# Tuning an antibody Fv against a helix-turn-helix protein

An arginine on one of the target's helices stood at the centre of this site, approached by loops from both antibody chains. Around it lay further arginines, several acidic residues and a patch of methionine and leucine. The target was a helix-turn-helix domain-containing protein from Actinomycetes, possibly a single domain of it.

Target sequence: VFGPLQMLSEYERTALLETVGDLVAYGGTIANIAERTHRHRNTVRRRLRDFTTLTGLDVTSTSDLAVTALALTVEQRRSHSG

Starting Fv: VH: QVQLQESGPGLVAPSQSLSITCTVSGFSLSDDWVNWVRQPPGKGLEWLGMITYSGNPAYNSALKSRLSISKDNSKSQVFLKMNSLHTDDTARYYCARDGDLGFDYWGQGTTLTVSS VL: DIVLTQSPASLSASVGETVTITCRASGNVGWVLAWYQQKQGKSPQLLVYSTDDLADGVPSRFSGSGSGTQYSLKINSLQPEDFGSYYCQHQRKLPLTFGGGTKLEIK

In silico complex, binder last:
């Protein structure tokens, strides 16, 4: 699911997945997430757009958000398993 | 202030190759995506491809076999190469910054004429 | 690839009129739809991003709307500087595509 993010560096990919994970964890608006994470609104908005464009997953869609949430769980288990 | 400027050969013969350079200032190529767009005379806009801030390109499906996009961050330049030119490739070629969720800054464009 | 179909292809209107240009997508675009204005002989300029957010310096007489596969650009109280061509564009997934354009002419 996140394979297309290989177009980005590891640093950039981690930044995108962090922001997407915040959306999954906290929900709400771009402004709300920016406030909670102490980031500029435009940074959050751009990361979510970049994620959508590269992966084809629209995180404002319930079904795509569910797919995203499951993929993040799998990604976390892969990281901890080594 | 953000600026982009395209430079290219102007006139090229069919079957030859095109190289256009986009020189940017006022932002870093490590921060933003850059897109290439062309417009044939009297026609609409056609997306050609882009390059991510990390240097990985993506291309228009129909033109992918003929296109190559690359950049040099230290020179603030993005490069478009197109092989096997046809007269149908006659167009104005633009580079544009993908900033806040859209192409917010565009170059003036450079005209390519493909003619014998 | 997502295909964007604009209508009408051309439109004549008088200064002071209100016009609406539509953009229909062949698949869901969601929130990532932009509009550009291009005056004769000039580069395109971003008008609207994220479906309904105005770019810096764009007058409030412009407004964007839509969701899913149906999007509109509305121009209230047309001014002489508004005549030109308008393009929609999506960033839903690669490859990016533009609509075919709408030419807005003075009546």

Structures and outcomes alike were computed, not measured in an assay. HC and LC denote the antibody's heavy and light chains, with residues numbered sequentially along each. Every trial was compared with the template, the best design up to that point.

## Trial 1: HC D98E

With HC D98E, predicted affinity for the target fell. In the template, this CDR-H3 aspartate formed a salt bridge with target R49, the central arginine. Glutamate kept the charge but added a methylene, and the variant could not be placed confidently on the target. The bridge may have depended on aspartate's shorter reach, so even a conservative swap carried a risk.

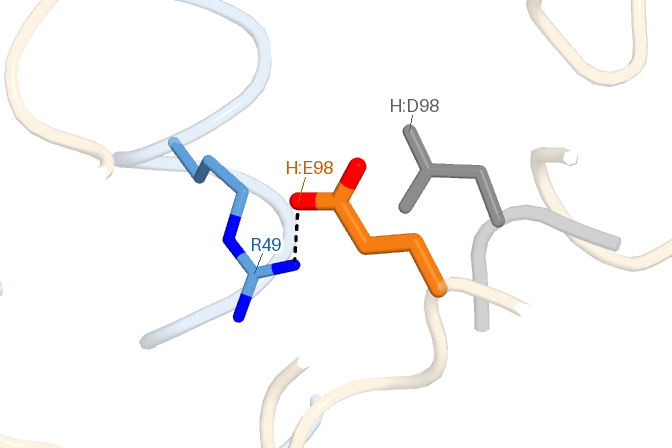
HC D98E beside target R49, with the old side chain in gray, the new one in orange and the target in blue. Only one of the repeated predictions is pictured each time, with dashes for its possible hydrogen bonds; the description keeps to bonds found in a majority of the models.

## Trial 2: HC S54L

The HC S54L variant was predicted to bind less strongly than the template. This CDR-H2 serine had hydrogen-bonded to target E12 and the backbone of target M7, while resting against target L8. Leucine might have seemed a match for those greasy neighbours, but it has no hydroxyl to offer a carboxylate. No reliable pose emerged, so the lost polar contact was only a plausible cause.

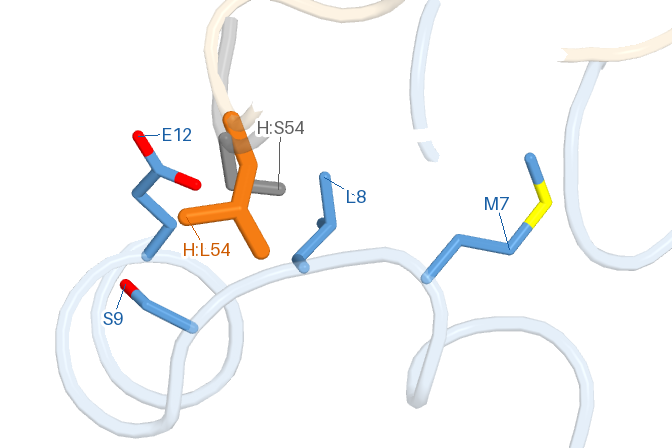
HC S54L near target M7, L8, S9 and E12.

## Trial 3: HC S54N + LC Q91G

Against the template, the modelled binding of HC S54N + LC Q91G was judged worse. Asparagine kept HC position 54 polar but changed its size and bonding geometry. Glycine removed a CDR-L3 side chain that had lain against target R49 and hydrogen-bonded to it. The resulting complex was uncertain, and this trial alone could not separate the two mutations.

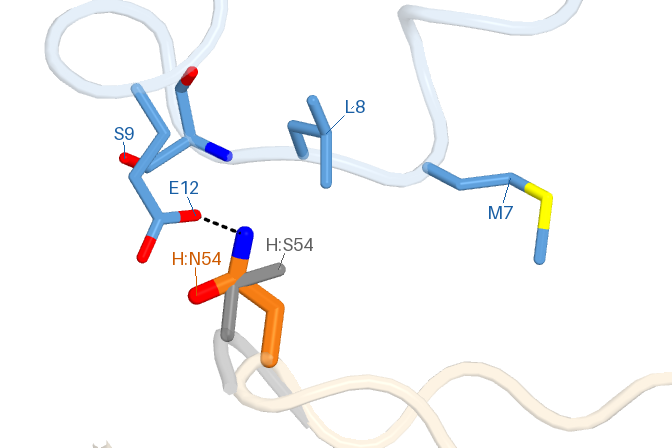
HC S54N among target M7, L8, S9 and E12.

## Trial 4: HC N56L

When HC N56L was introduced, computed binding declined. The CDR-H2 asparagine had both touched target M7 and hydrogen-bonded to its backbone. Leucine is similar in size but cannot make that side-chain bond. The variant's placement was unreliable, though the result suggested that covering the methionine was not enough without a partner for its backbone.

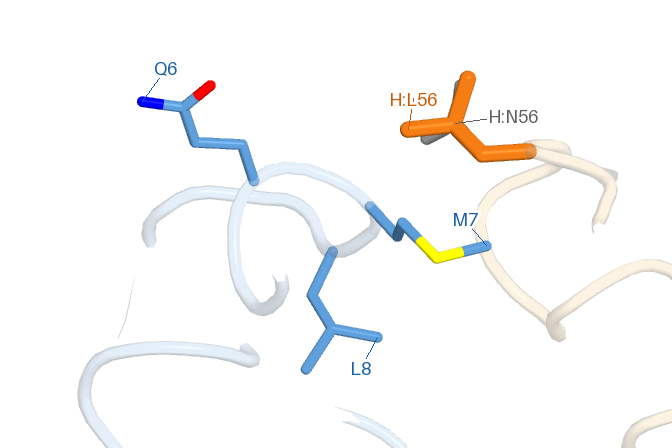
HC N56L alongside target Q6, M7 and L8.

## Trial 5: LC Q91G

LC Q91G alone was expected to leave binding about as it was, and the template was retained. The glutamine's contacts with target R49 disappeared, but the backbone hydrogen bond to target T53 survived. LC V32 also came to rest against that arginine, perhaps compensating. This pointed to HC S54N as the likelier culprit in trial 3, although it was never tested alone.

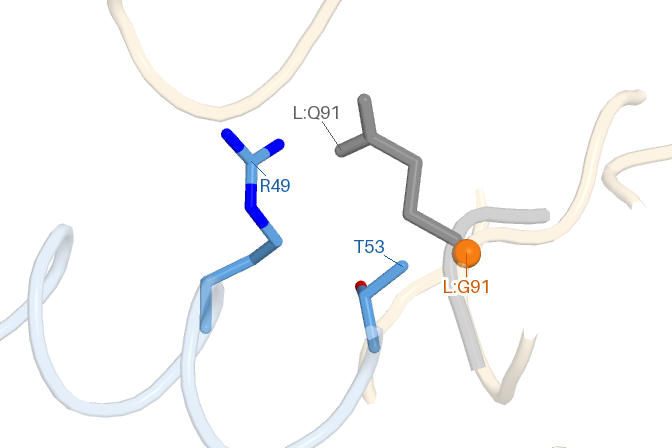
LC Q91G with target R49 and T53.

## Trial 6: LC L94Q

For LC L94Q, predicted affinity worsened. This CDR-L3 leucine had leaned on target T53, and the two backbones shared a hydrogen bond. Glutamine could in principle keep that bond, yet no trustworthy arrangement was found. A nonpolar side chain probably suited the threonine's methyl group better than an amide did.

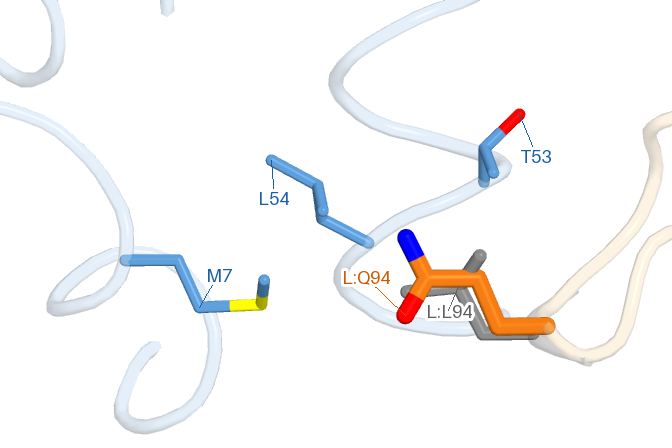
LC L94Q laid onto the earlier design's pose, with target M7, T53 and L54.

## Trial 7: HC T52I + HC L101W

With HC T52I + HC L101W, modelled affinity dropped. HC T52 in CDR-H2 had hydrogen-bonded to the backbone of target M7 and touched target L8, and isoleucine removed its hydroxyl. HC L101 in CDR-H3 had lain against target R45, R46 and R49, where tryptophan needed much more room. The pose was too uncertain to show whether the lost hydroxyl, the added bulk or both mattered.

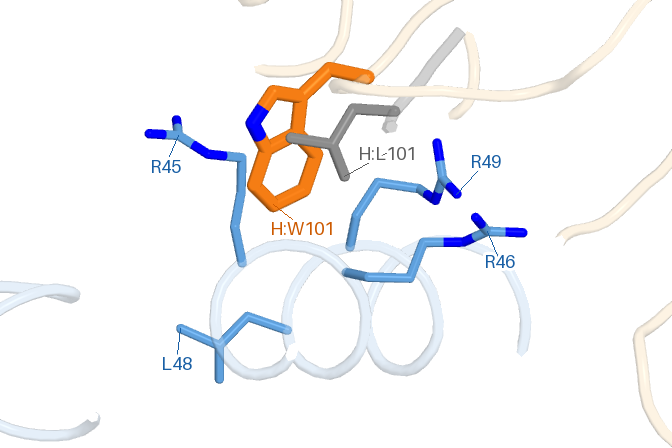
HC L101W facing target R45, R46, L48 and R49.

## Trial 8: HC P57W

The HC P57W variant bound less strongly than the template in the prediction. The CDR-H2 proline had only grazed target M7, and the variant settled into no convincing pose, so contacts did not explain the decline. Proline restricts the backbone and may have helped position the neighbouring residues that gripped the target.

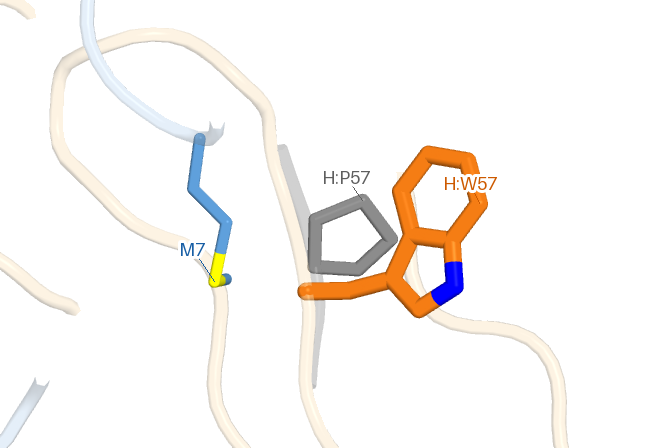
HC P57W next to target M7.

## Trial 9: HC D100P

The computed binding of HC D100P was judged far better, and it became the template. The CDR-H3 aspartate had made no lasting contact with the target, whereas proline nestled against target N42. Nearby, the backbones of HC D98 and HC G99 gained hydrogen bonds to target R46 and R49, respectively, and HC S54 gained one to the backbone of target S9.

In exchange, HC L101 left target R45 and R49, and HC D31 lost its backbone bond to target R46. Proline may have held CDR-H3 in a shape that presented its carbonyls to the arginines. An acid near a basic surface had apparently offered little without a steady partner.

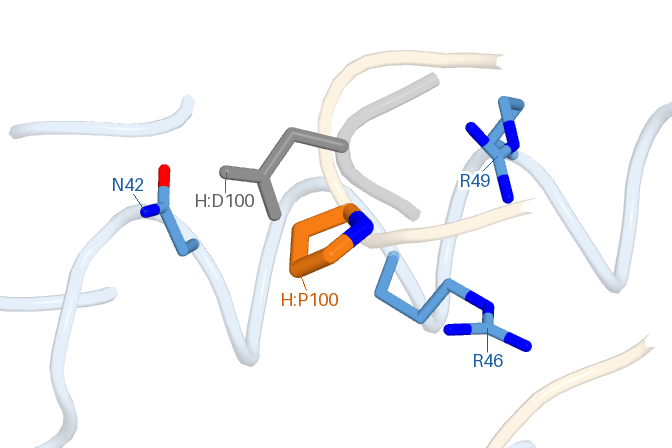
HC D100P with target N42, R46 and R49.

## Trial 10: LC R92H

When LC R92H was introduced, predicted binding improved, and the mutation was carried forward. Like the arginine, this CDR-L3 histidine hydrogen-bonded to the backbone of target G56 and touched target D58. It gave up a salt bridge with target D64, and the bond from HC G99 to target R49 also vanished.

Meanwhile, LC W31 gained a hydrogen bond to target T52 and contact with target V59. The more compact histidine may have let that tryptophan settle better, outweighing a salt bridge at the edge of the site.

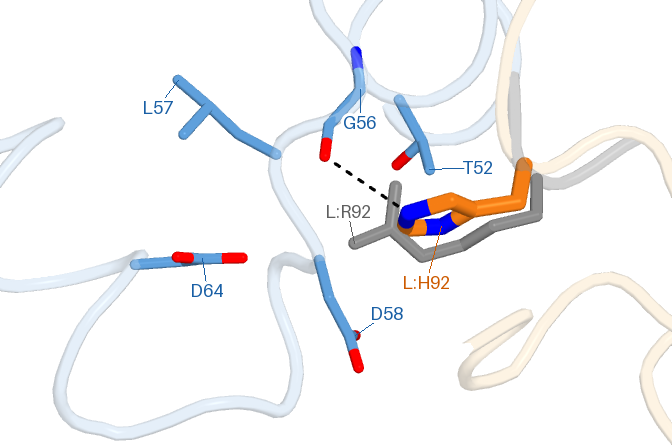
LC R92H near target T52, G56, L57, D58 and D64.

## Trial 11: HC A58I

HC A58I was expected to weaken binding greatly. The CDR-H2 alanine had scarcely reached target M7, and isoleucine pressed directly against it. HC S54 gained contacts with target E12, and HC G99 regained its bond to target R49. However, HC T52 lost both its packing and its hydrogen bond with target M7, and HC W33 came away from target T53. The branched side chain seemed to have wedged more valuable contacts apart.

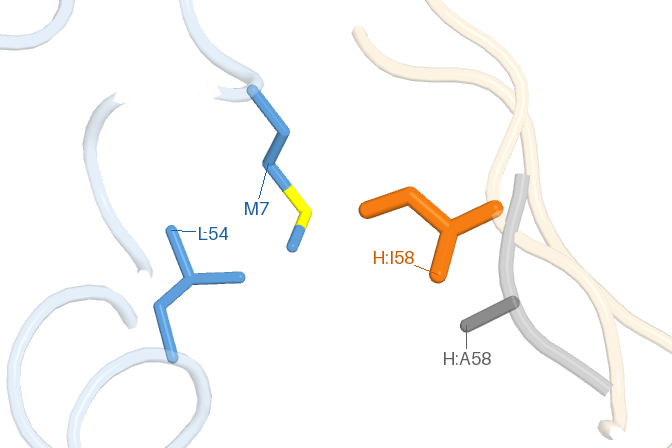
HC A58I beside target M7 and L54.

## Trial 12: HC S54Y

For HC S54Y, modelled affinity worsened. In this template, the serine touched target L8 and hydrogen-bonded to target E12 and the backbone of target S9. Tyrosine merely lay against target S9, and HC T52 also lost contact with target L8. Its hydroxyl, carried far out on a ring, was probably misplaced for the bonds that serine had made.

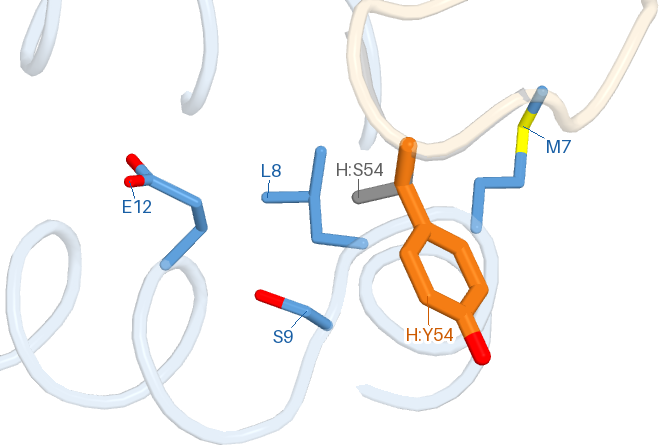
HC S54Y with target M7, L8, S9 and E12.

## Trial 13: HC Y53T + LC Q91E

With HC Y53T + LC Q91E, predicted affinity rose, and both mutations entered the template. The CDR-H2 tyrosine had rested on target L8 and E12 and hydrogen-bonded to target D50. Threonine instead bonded to target E12, while HC S54 released target E12 and S9 and returned to the backbone of target M7.

At LC position 91, glutamate turned a hydrogen bond with target R49 into a salt bridge, keeping the packing there and the backbone bond to target T53. HC G99 bonded to target R49 again, and LC V32 reached target T52. Both changes made chemical sense, but neither was tested alone, so the credit belonged to the pair.

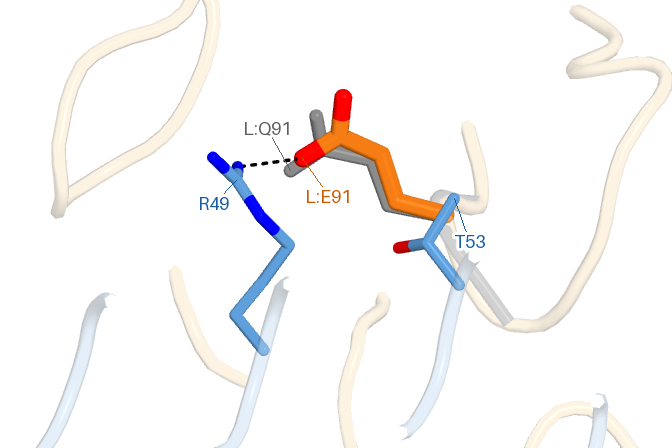
LC Q91E with target R49 and T53.

## Trial 14: HC S54Y

On the updated template, HC S54Y was predicted to bind about as strongly, and it was not adopted. Tyrosine gave up serine's bond to the backbone of target M7 but spread across target M7, L8 and S9. Unlike in trial 12, the serine was no longer bonded to target E12, a role HC T53 had taken over. That may explain why the same mutation was now tolerated.

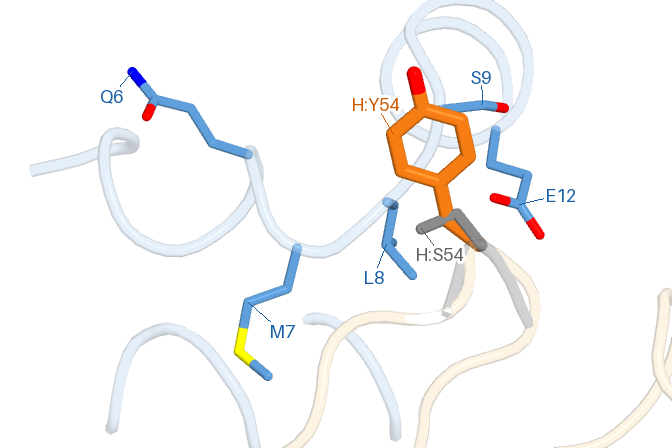
HC S54Y among target Q6, M7, L8, S9 and E12.

## Trial 15: LC K93Q

The computed binding of LC K93Q was judged roughly equivalent, and the template stayed. At this CDR-L3 position, both lysine and glutamine only brushed target T52, T53 and G56. LC V32 lost contact with target R49 at no evident cost. The lysine's charge appeared to contribute little.

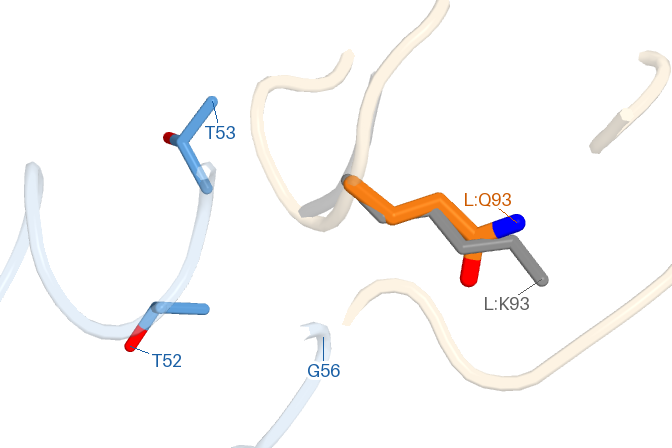
LC K93Q near target T52, T53 and G56.

## The resulting design

The best design came from trial 13 and carried HC Y53T + HC D100P + LC Q91E + LC R92H. Its interface was modelled with confidence, and its predicted binding was far better than that of the starting Fv.

Final Fv: VH: QVQLQESGPGLVAPSQSLSITCTVSGFSLSDDWVNWVRQPPGKGLEWLGMITTSGNPAYNSALKSRLSISKDNSKSQVFLKMNSLHTDDTARYYCARDGPLGFDYWGQGTTLTVSS VL: DIVLTQSPASLSASVGETVTITCRASGNVGWVLAWYQQKQGKSPQLLVYSTDDLADGVPSRFSGSGSGTQYSLKINSLQPEDFGSYYCQHEHKLPLTFGGGTKLEIK

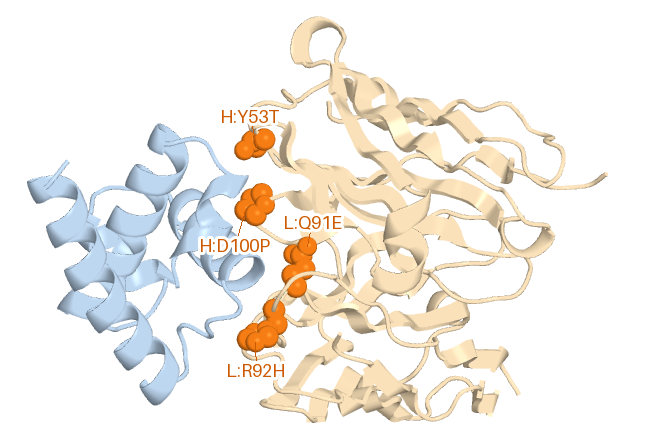
The whole final complex, with the target in pale blue, the binder in pale orange and the side chains that differ from the start as orange spheres.

## What this target wants from a binder

The predictions favored meeting the target's arginines with well-placed acids and backbone carbonyls. HC D98, LC E91 and the HC G99 backbone surrounded target R49, with proline favored at HC position 100. HC D32 paired with target R46, and LC D53 with target R45, though neither was varied.

Along target M7 to E12, the predictions favored compact polar residues at HC positions 52, 53, 54 and 56, with a small alanine at HC position 58. Nonpolar cover came from LC L94 on target M7 and T53 and from the untested HC W33 and LC W31. Histidine was preferred to arginine at LC position 92.

The changes to avoid, by these predictions, were lengthening HC D98, making LC L94 polar, enlarging HC P57 or HC A58, and trading CDR-H2 hydrogen bonds for greasy bulk. Tyrosine at HC position 54 was tolerated only in the template where a neighbour bonded to target E12.